# Minibinder changes at a basic, helical site on a soluble adenylyl cyclase-like protein

A tyrosine stands among lysines, an arginine and nonpolar side chains on a helical face of the target, a soluble adenylyl cyclase-like protein from Sphingobacteriaceae (possibly a single domain of it). All structures and binding effects described here were computed, and none was measured.

Target sequence: MNQTFTKQVIAYLTNRKRELEETILHIDNTIAFLSASSIKPLSASLSSDNEVQQVRDDKRKTKAKLKQENTFSSKFKLDKKIAYVLTKIGNGFKDDIVAELHALQPELDIHKLEKFIAVRLSYLLKIGAIQGRKILRRYEYSLFE

Starting binder, 70 residues: SSEFAGLSESELKAAFRALFPDLGEDLDEEDLREYVELFMSMSLEEFRELFSKFDGEDYRIFYRFFRRFN

Here is the predicted structure of the unmutated complex.
């Protein structure tokens, strides 16, 4: 029946429209937030330093080392979740960390979790927030303490 | 790809943030800055090694970020 097919198409398109509207709203809210906080790439600028002979903070772009974390919350940012796991297991490869976090939050898509943990561990190692020992083609990660 | 043509850096960051809702947290401005710094410091080889596991749509978004800064 053409009427039934038309109803099915309309229902599909209506649901698709709703999903897109929700995505647009999230993006609009994010744009509004980012517009209120201007992010400026450092392009040059350093003339403000040469006057004062500052002692510095020789700030290397170093994030503070990850602290031990003895409790877990699903509301933690990913860094604190990683810190909790490394506190619990002492040291581990990426796959060990993914398995531990997925056991704590089994509702998460494990493939997305793995990808984001891989990226975050690489960043944390690069800025010196965690330690890593390369074994063959893998890193074994740990907290500094 | 042209789906990101003409987008500002903040629009790309908003698209990136939309990819992360499954972890139960929103990325704040500092988190986004950290990812931008990571992309700016990566070689293409490092990018492929870390991001080749993402599915095609997610990979394209990250690749556009990477290309914007390299």
């Amino acid at each position: 029946m053409n009427q039934t097919f038309t109803k099915q198409v309309i229902a599909y398109l209506t649901n698709r429209k709703r999903e897109l509207e929700e995505t647009i709203l999230h993006i609009d809210n994010t744009i509004a937030f980012l517009s209120a906080s201007s992010i400026k790439p450092l392009s040059a600028s350093l003339s403000s330093d040469n006057e004062v002979q500052q002692v510095r903070d020789d700030k290397r772009k170093t994030k503070a080392k990850l602290k031990q974390e003895n409790t877990f919350s699903s509301k933690f940012k990913l860094d604190k979740k990683i810190a909790y796991v490394l506190t619990k297991i002492g040291n581990g490869f990426k796959d060990d960390i993914v398995a531990e976090l997925h056991a704590l939050q089994p509702e998460l898509d494990i493939h997305k979790l793995e990808k984001f943990i891989a990226v975050r561990l690489s960043y944390l190692l690069k800025i010196g927030a965690i330690q890593g020992r390369k074994i063959l083609r893998r890193y074994e990660y740990s907290l500094f303490e | 790809s042209s789906e990101f043509a003409g987008l500002s850096e903040s629009e790309l960051k908003a698209a990136f943030r939309a990819l992360f809702p499954d972890l139960g947290e929103d990325l704040d401005e500092e988190d986004l800055r950290e990812y931008v710094e990571l992309f700016m410091s990566m070689s293409l080889e490092e990018f492929r090694e870390l991001f080749s596991k993402f599915d095609g749509e997610d990979y394209r978004i990250f690749y556009r970020f990477f290309r914007r800064f390299n």

Each candidate was built from the baseline, the best design up to that point, and compared with it. All changes refer to the binder.

## The binder's helices and the target's basic face

The first candidate carried R17Y+L38D, in helices 1 and 2. The starting design had no reliable placement on the target, so neither old residue had known contacts. The candidate ranked worse and was dropped. Its placement was also uncertain, leaving no structural explanation.

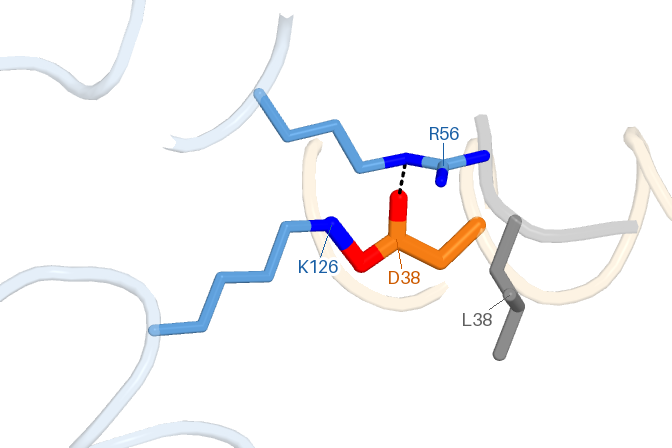
Overlay at L38D near target Arg56 and Lys126, with the old side chain gray, the new one orange and target residues blue. The close-ups each come from a single predicted structure, whose polar contacts are dashed; the description keeps to bonds found in a majority of the models.

L7E+R64E put glutamates into helices 1 and 4, again at positions without assignable contacts. Predicted affinity rose, and this became the baseline. The binder now had a defined position, although Glu7 made no lasting contact and Glu64 only grazed target Thr23. The added negative charge may have suited the lysine-rich target.

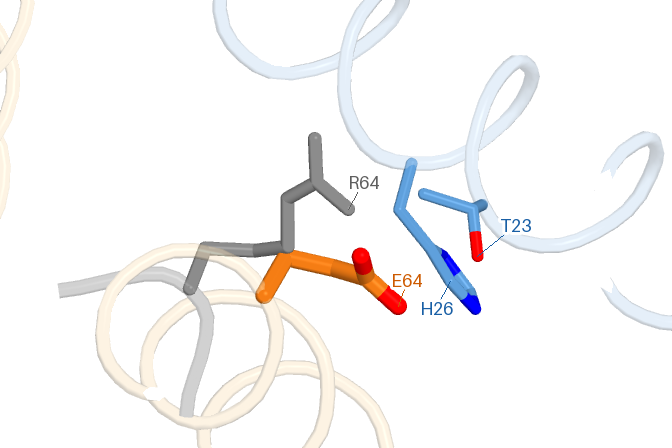
Overlay at R64E, with target Thr23 and His26.

Next came E34D+K53M. Glu34, in helix 2, formed salt bridges with target Lys63 and Arg120 and lay against Tyr123. The binder's loop residue Lys53 paired with target Glu114 but sat near the like charge of Lys94. The candidate came out far behind in the prediction. It could not be placed reliably, and the effects of the two changes could not be separated.

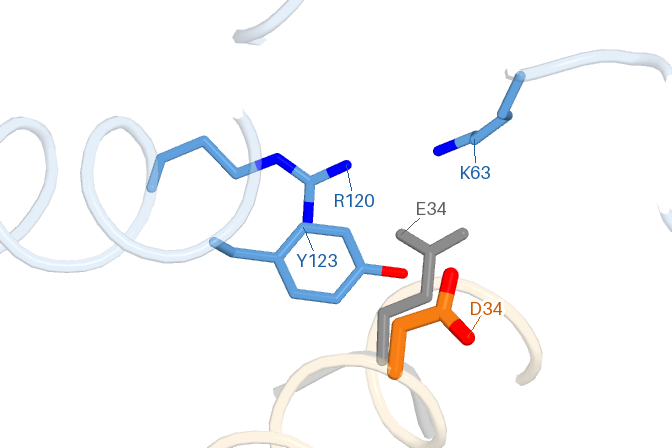
Overlay at E34D, with target Lys63, Arg120 and Tyr123.

F54E+F65Q made two aromatic positions polar: Phe54, in a loop, had rested on target Lys115, and Phe65, in helix 4, on target Thr30. The pair was predicted to be damaging. No dependable binding mode remained, perhaps because nonpolar surface was lost from the interface or the binder's own core.

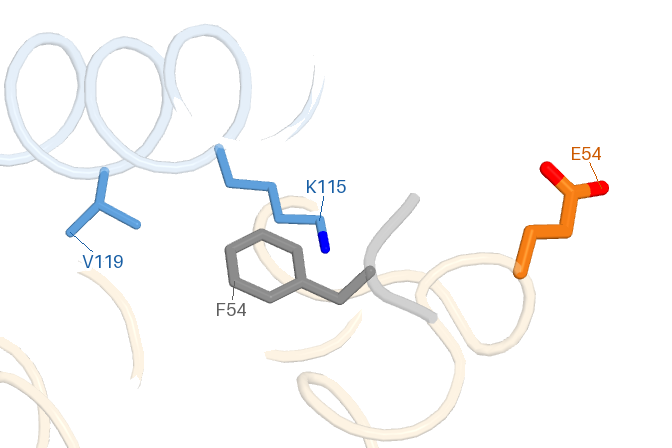
Overlay at F54E, with target Lys115 and Val119.

D58E lengthened a helix 4 acid that formed a salt bridge with target Lys115. This candidate ranked better and was carried forward. Glu58 kept the bridge while the binder shifted, bringing its Leu38 against target Lys126 and its Phe54 against target Val119. The extra methylene probably allowed a better fit without breaking the charge pair.

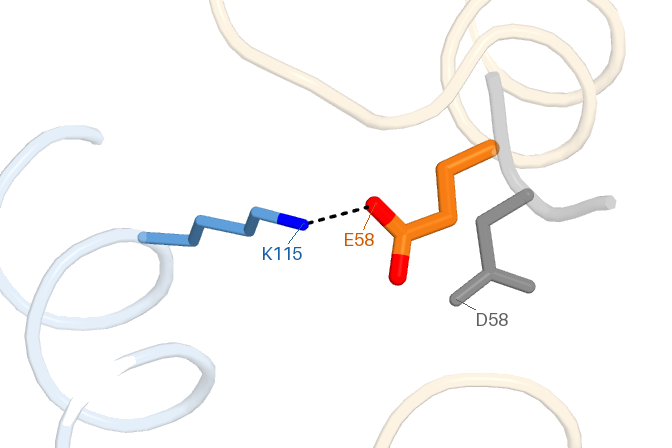
D58E beside target Lys115.

## The nonpolar patch and the Arg120–Tyr123 region

L23F+K53M altered two loops. Leu23 had packed against target Leu108, Leu113 and Phe116, whereas Lys53 by now only brushed target Lys115. Together the changes were predicted to stabilize the complex, and both were kept. Phe23 retained the leucine's partners and added Lys112, while Met53 lay against target Lys94, Glu114, Lys115 and Ala118. In the shifted complex, binder Asp26 reached target Phe116, but Glu34 lost its bridge to Lys63, and binder Phe51 and Phe54 left Val119.

A larger ring and an uncharged chain plausibly covered more nonpolar surface, including the hydrocarbon stems of the lysines. Neither could be credited alone, particularly as K53M had fared poorly alongside E34D.

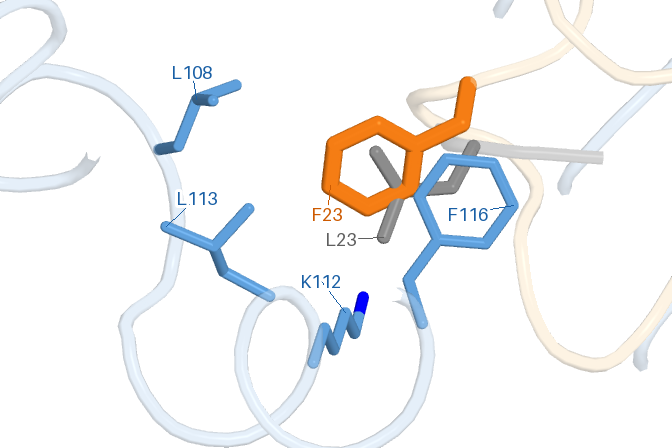
Overlay at L23F, with target Leu108, Lys112, Leu113 and Phe116.

E34S+E58N neutralized two acids. Glu34 had paired with target Arg120 and leaned on Tyr123, and Glu58 had paired with target Lys115. Predicted affinity fell sharply. The binder no longer settled in a clear position, consistent with a need for at least one of these salt bridges.

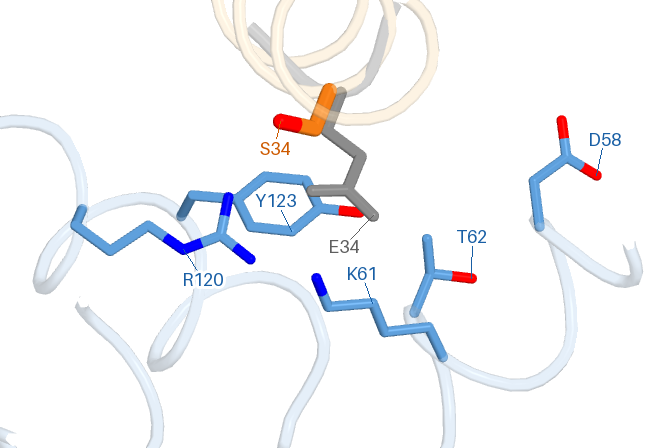
Overlay at E34S, with target Asp58, Lys61, Thr62, Arg120 and Tyr123.

In R17W+D26S+E34N, Arg17 had no regular partner and Glu34 had the contacts just described. Asp26, in a loop, had touched target Lys77, Leu78 and Phe116 and hydrogen-bonded to the Leu78 backbone. The candidate ranked far worse. It docked differently, with Ser26 on target Lys126, Asn34 on Lys115 and Trp17 still unengaged. Removing the acids may have erased charge cues that oriented the binder.

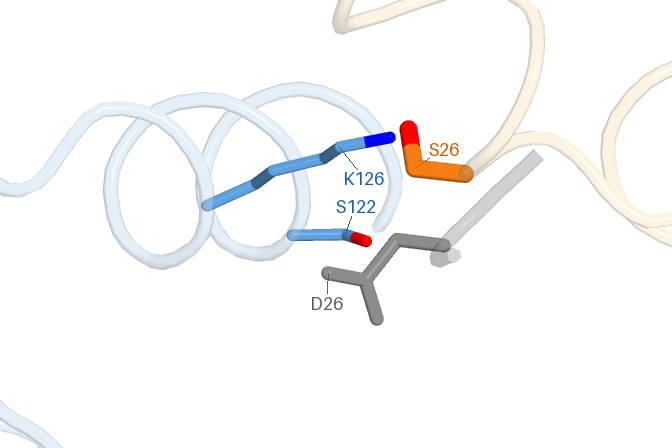
Overlay at D26S, with target Ser122 and Lys126.

L38N+L50V replaced two leucines. Leu38 had packed against target Ser122 and Tyr123, and Leu50, in helix 3, against Ala118, Val119 and Ser122. The result came out behind in the prediction. Asn38 kept Tyr123 and hydrogen-bonded to Lys126, while Val50 reached only Val119. As the binder shifted, its Phe23 gained a backbone hydrogen bond to target Lys81, its Ser41 traded one hydrogen bond to Lys126 for another, and its Asp26 left Phe116. The new polar contacts apparently did not repay the lost packing.

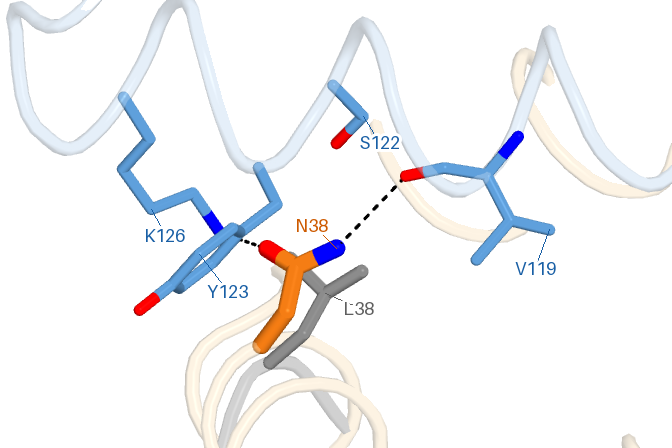
Overlay at L38N, with target Val119, Ser122, Tyr123 and Lys126.

L19I+P21A+E34D involved Leu19, which had no stable target contact, the loop residue Pro21, which skimmed target Lys112, and Glu34, still on Arg120 and Tyr123. The combination was predicted to be advantageous and became the baseline. Ile19 and Ala21 did not engage the target, whereas Asp34 kept the glutamate's contacts and added a hydrogen bond to Tyr123. With the accompanying shift, binder Asp26 paired with target Lys81 and binder Leu27 left Phe116. The new polar contacts may have helped, but given the earlier result with E34D, any merit of the shorter acid seemed to depend on context.

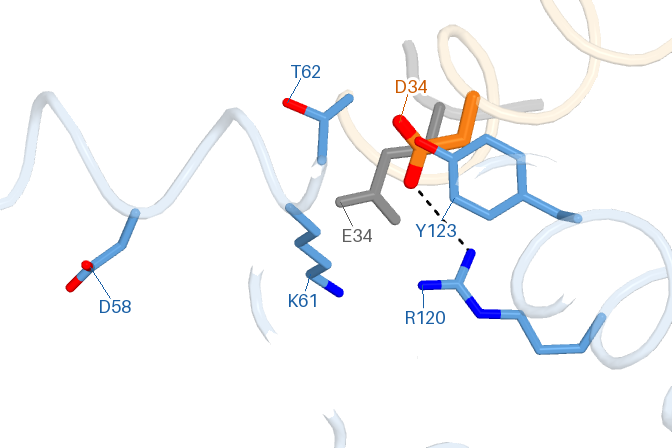
E34D with target Asp58, Lys61, Thr62, Arg120 and Tyr123.

## The rim of the site and the flanking helices

D22E lengthened a loop acid that formed a salt bridge with target Lys112. It was predicted to destabilize the complex severely. Although the charge was conserved, the binder could not be placed with confidence. In contrast to position 58, this loop may have depended on the shorter reach or conformational preferences of aspartate.

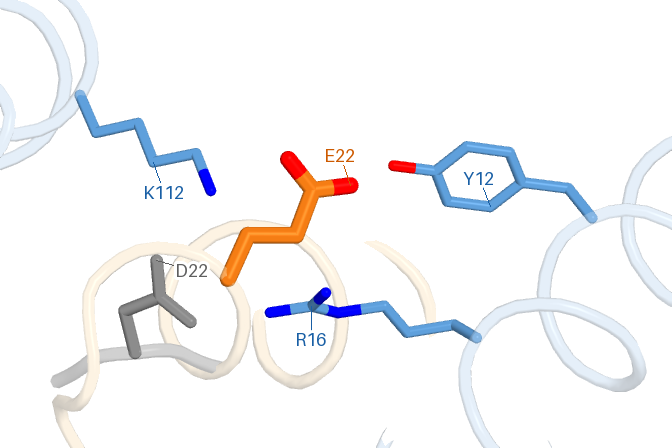
Overlay at D22E, with target Tyr12, Arg16 and Lys112.

R68Y replaced a helix 4 arginine that made no consistent target contact. The candidate ranked far worse. Its binding mode was undefined, and the contacts offered no explanation.

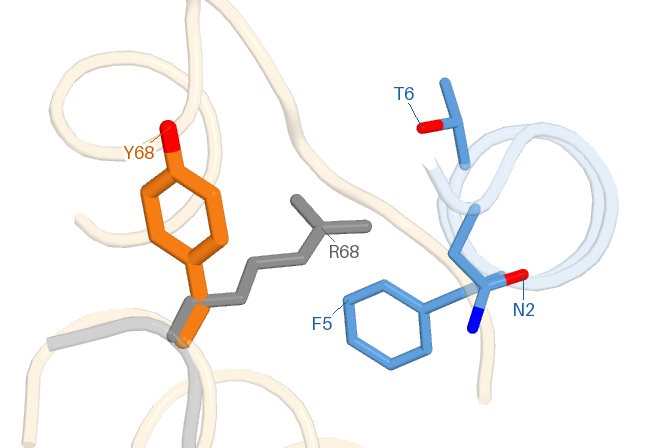
Overlay at R68Y, with target Asn2, Phe5 and Thr6.

E30H changed a helix 2 glutamate that also lacked a steady partner. A large drop in predicted affinity followed. No reliable placement emerged; weaker long-range attraction to the basic target was a possible, untested cause.

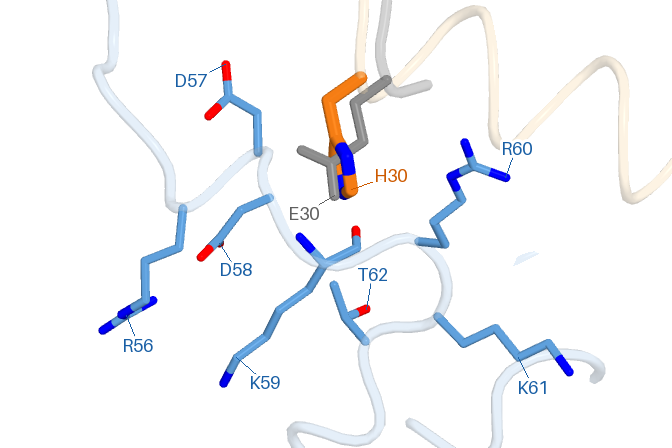
E30H with the target segment from Arg56 to Thr62.

L38M+R68N combined a change at the unengaged Arg68 with one at Leu38, which now touched target Ser122, Tyr123 and Lys126. The prediction put this candidate far behind. The binder adopted another orientation, with Met38 on target Val119, Arg120 and Tyr123 and Asn68 making no lasting contact. Leucine may have fitted best at position 38, but since R68Y alone had been costly, losing the arginine could also have been responsible.

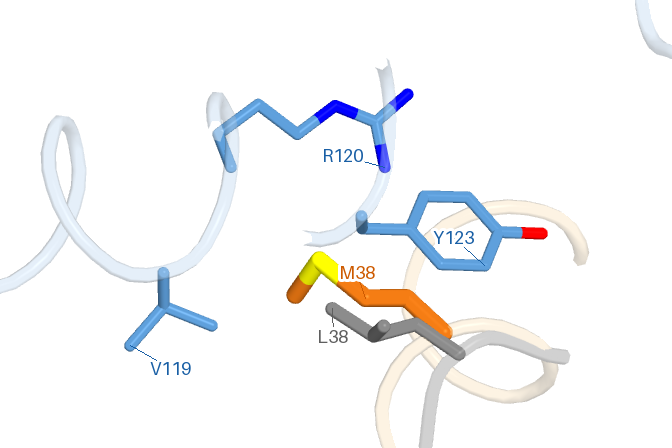
Overlay at L38M, with target Val119, Arg120 and Tyr123.

E11N+A21K+E37Q altered peripheral positions: Glu11 and Ala21 had no regular partners, and Glu37 lightly touched target Tyr123. The set was predicted to be highly damaging. Asn11 grazed target Leu13, Gln37 lay on target Arg60 and Lys21 remained free. The binder shifted, its Phe20 losing Val119 and its Asp26 losing Lys81 and Phe116. All three changes made the binder less negative, which probably suited this basic surface poorly.

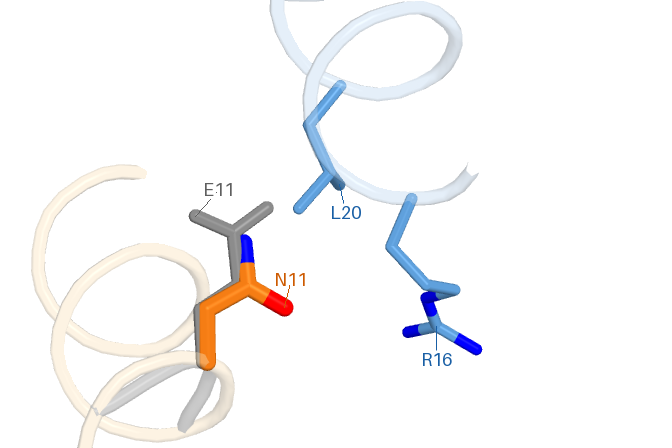
Overlay at E11N, with target Arg16 and Leu20.

A18Y+F20Y+Y35D affected helices 1 and 2. Ala18 had been unengaged, Phe20 had packed against target Lys115, Phe116 and Val119, and Tyr35 against Val119 and Arg120. Predicted affinity fell steeply. Tyr18 met target Phe5, Gln8, Val9 and Tyr12, hydrogen-bonding to Gln8, and Asp35 paired with Arg120, but Tyr20 retained only Phe116. In the shifted complex, binder Ser41 hydrogen-bonded to target Lys126, while Phe23 lost Lys112 and Asp26 lost Lys81 and Phe116. The new contacts apparently could not offset the disrupted aromatic packing at the center.

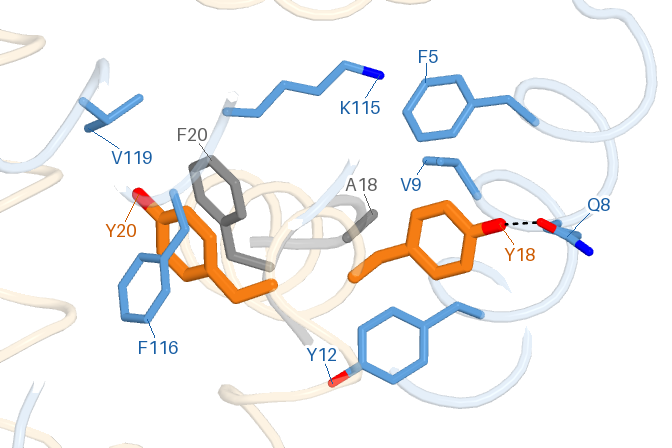
A18Y+F20Y with target Phe5, Gln8, Val9, Tyr12, Lys115, Phe116 and Val119.

## The interface as a whole

The best design carried L7E+L19I+P21A+L23F+E34D+K53M+D58E+R64E. It ranked far better than the start and had a confidently predicted interface.

Final binder sequence: SSEFAGESESELKAAFRAIFADFGEDLDEEDLRDYVELFMSMSLEEFRELFSMFDGEEYRIFYEFFRRFN

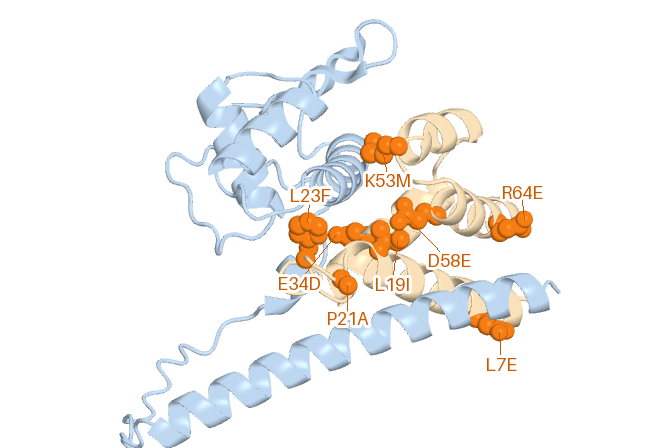
The whole final complex, with the target pale blue, the binder pale orange and side chains that differ from the start as orange spheres.

The predictions favored a nonpolar center along the target helix from Lys112 to Lys126. Binder Phe20 and Phe23 covered the area around target Phe116, and Tyr35 lay on Val119 and Arg120. Leu38 and Leu50 covered the stretch from Ala118 to Lys126, while Met53 and Phe54 rested on Lys115.

Around this center, the predictions favored acids facing the target's basic residues: binder Asp22 with Lys112, Asp26 with Lys81, Asp34 with Arg120 and Glu58 with Lys115. Binder Asp28 (with Lys77), Asp31 (with Lys77 and Arg120) and Glu46 (with Lys126) completed the rim but were never varied. Length mattered as well as charge, with single changes favoring aspartate at position 22 and glutamate at 58.

The predictions argued against neutralizing acids or making the central side chains smaller or more polar, although most of that evidence came from combined changes. They also cautioned against treating residues without target contacts, such as binder Glu30 and Arg68, as free to change.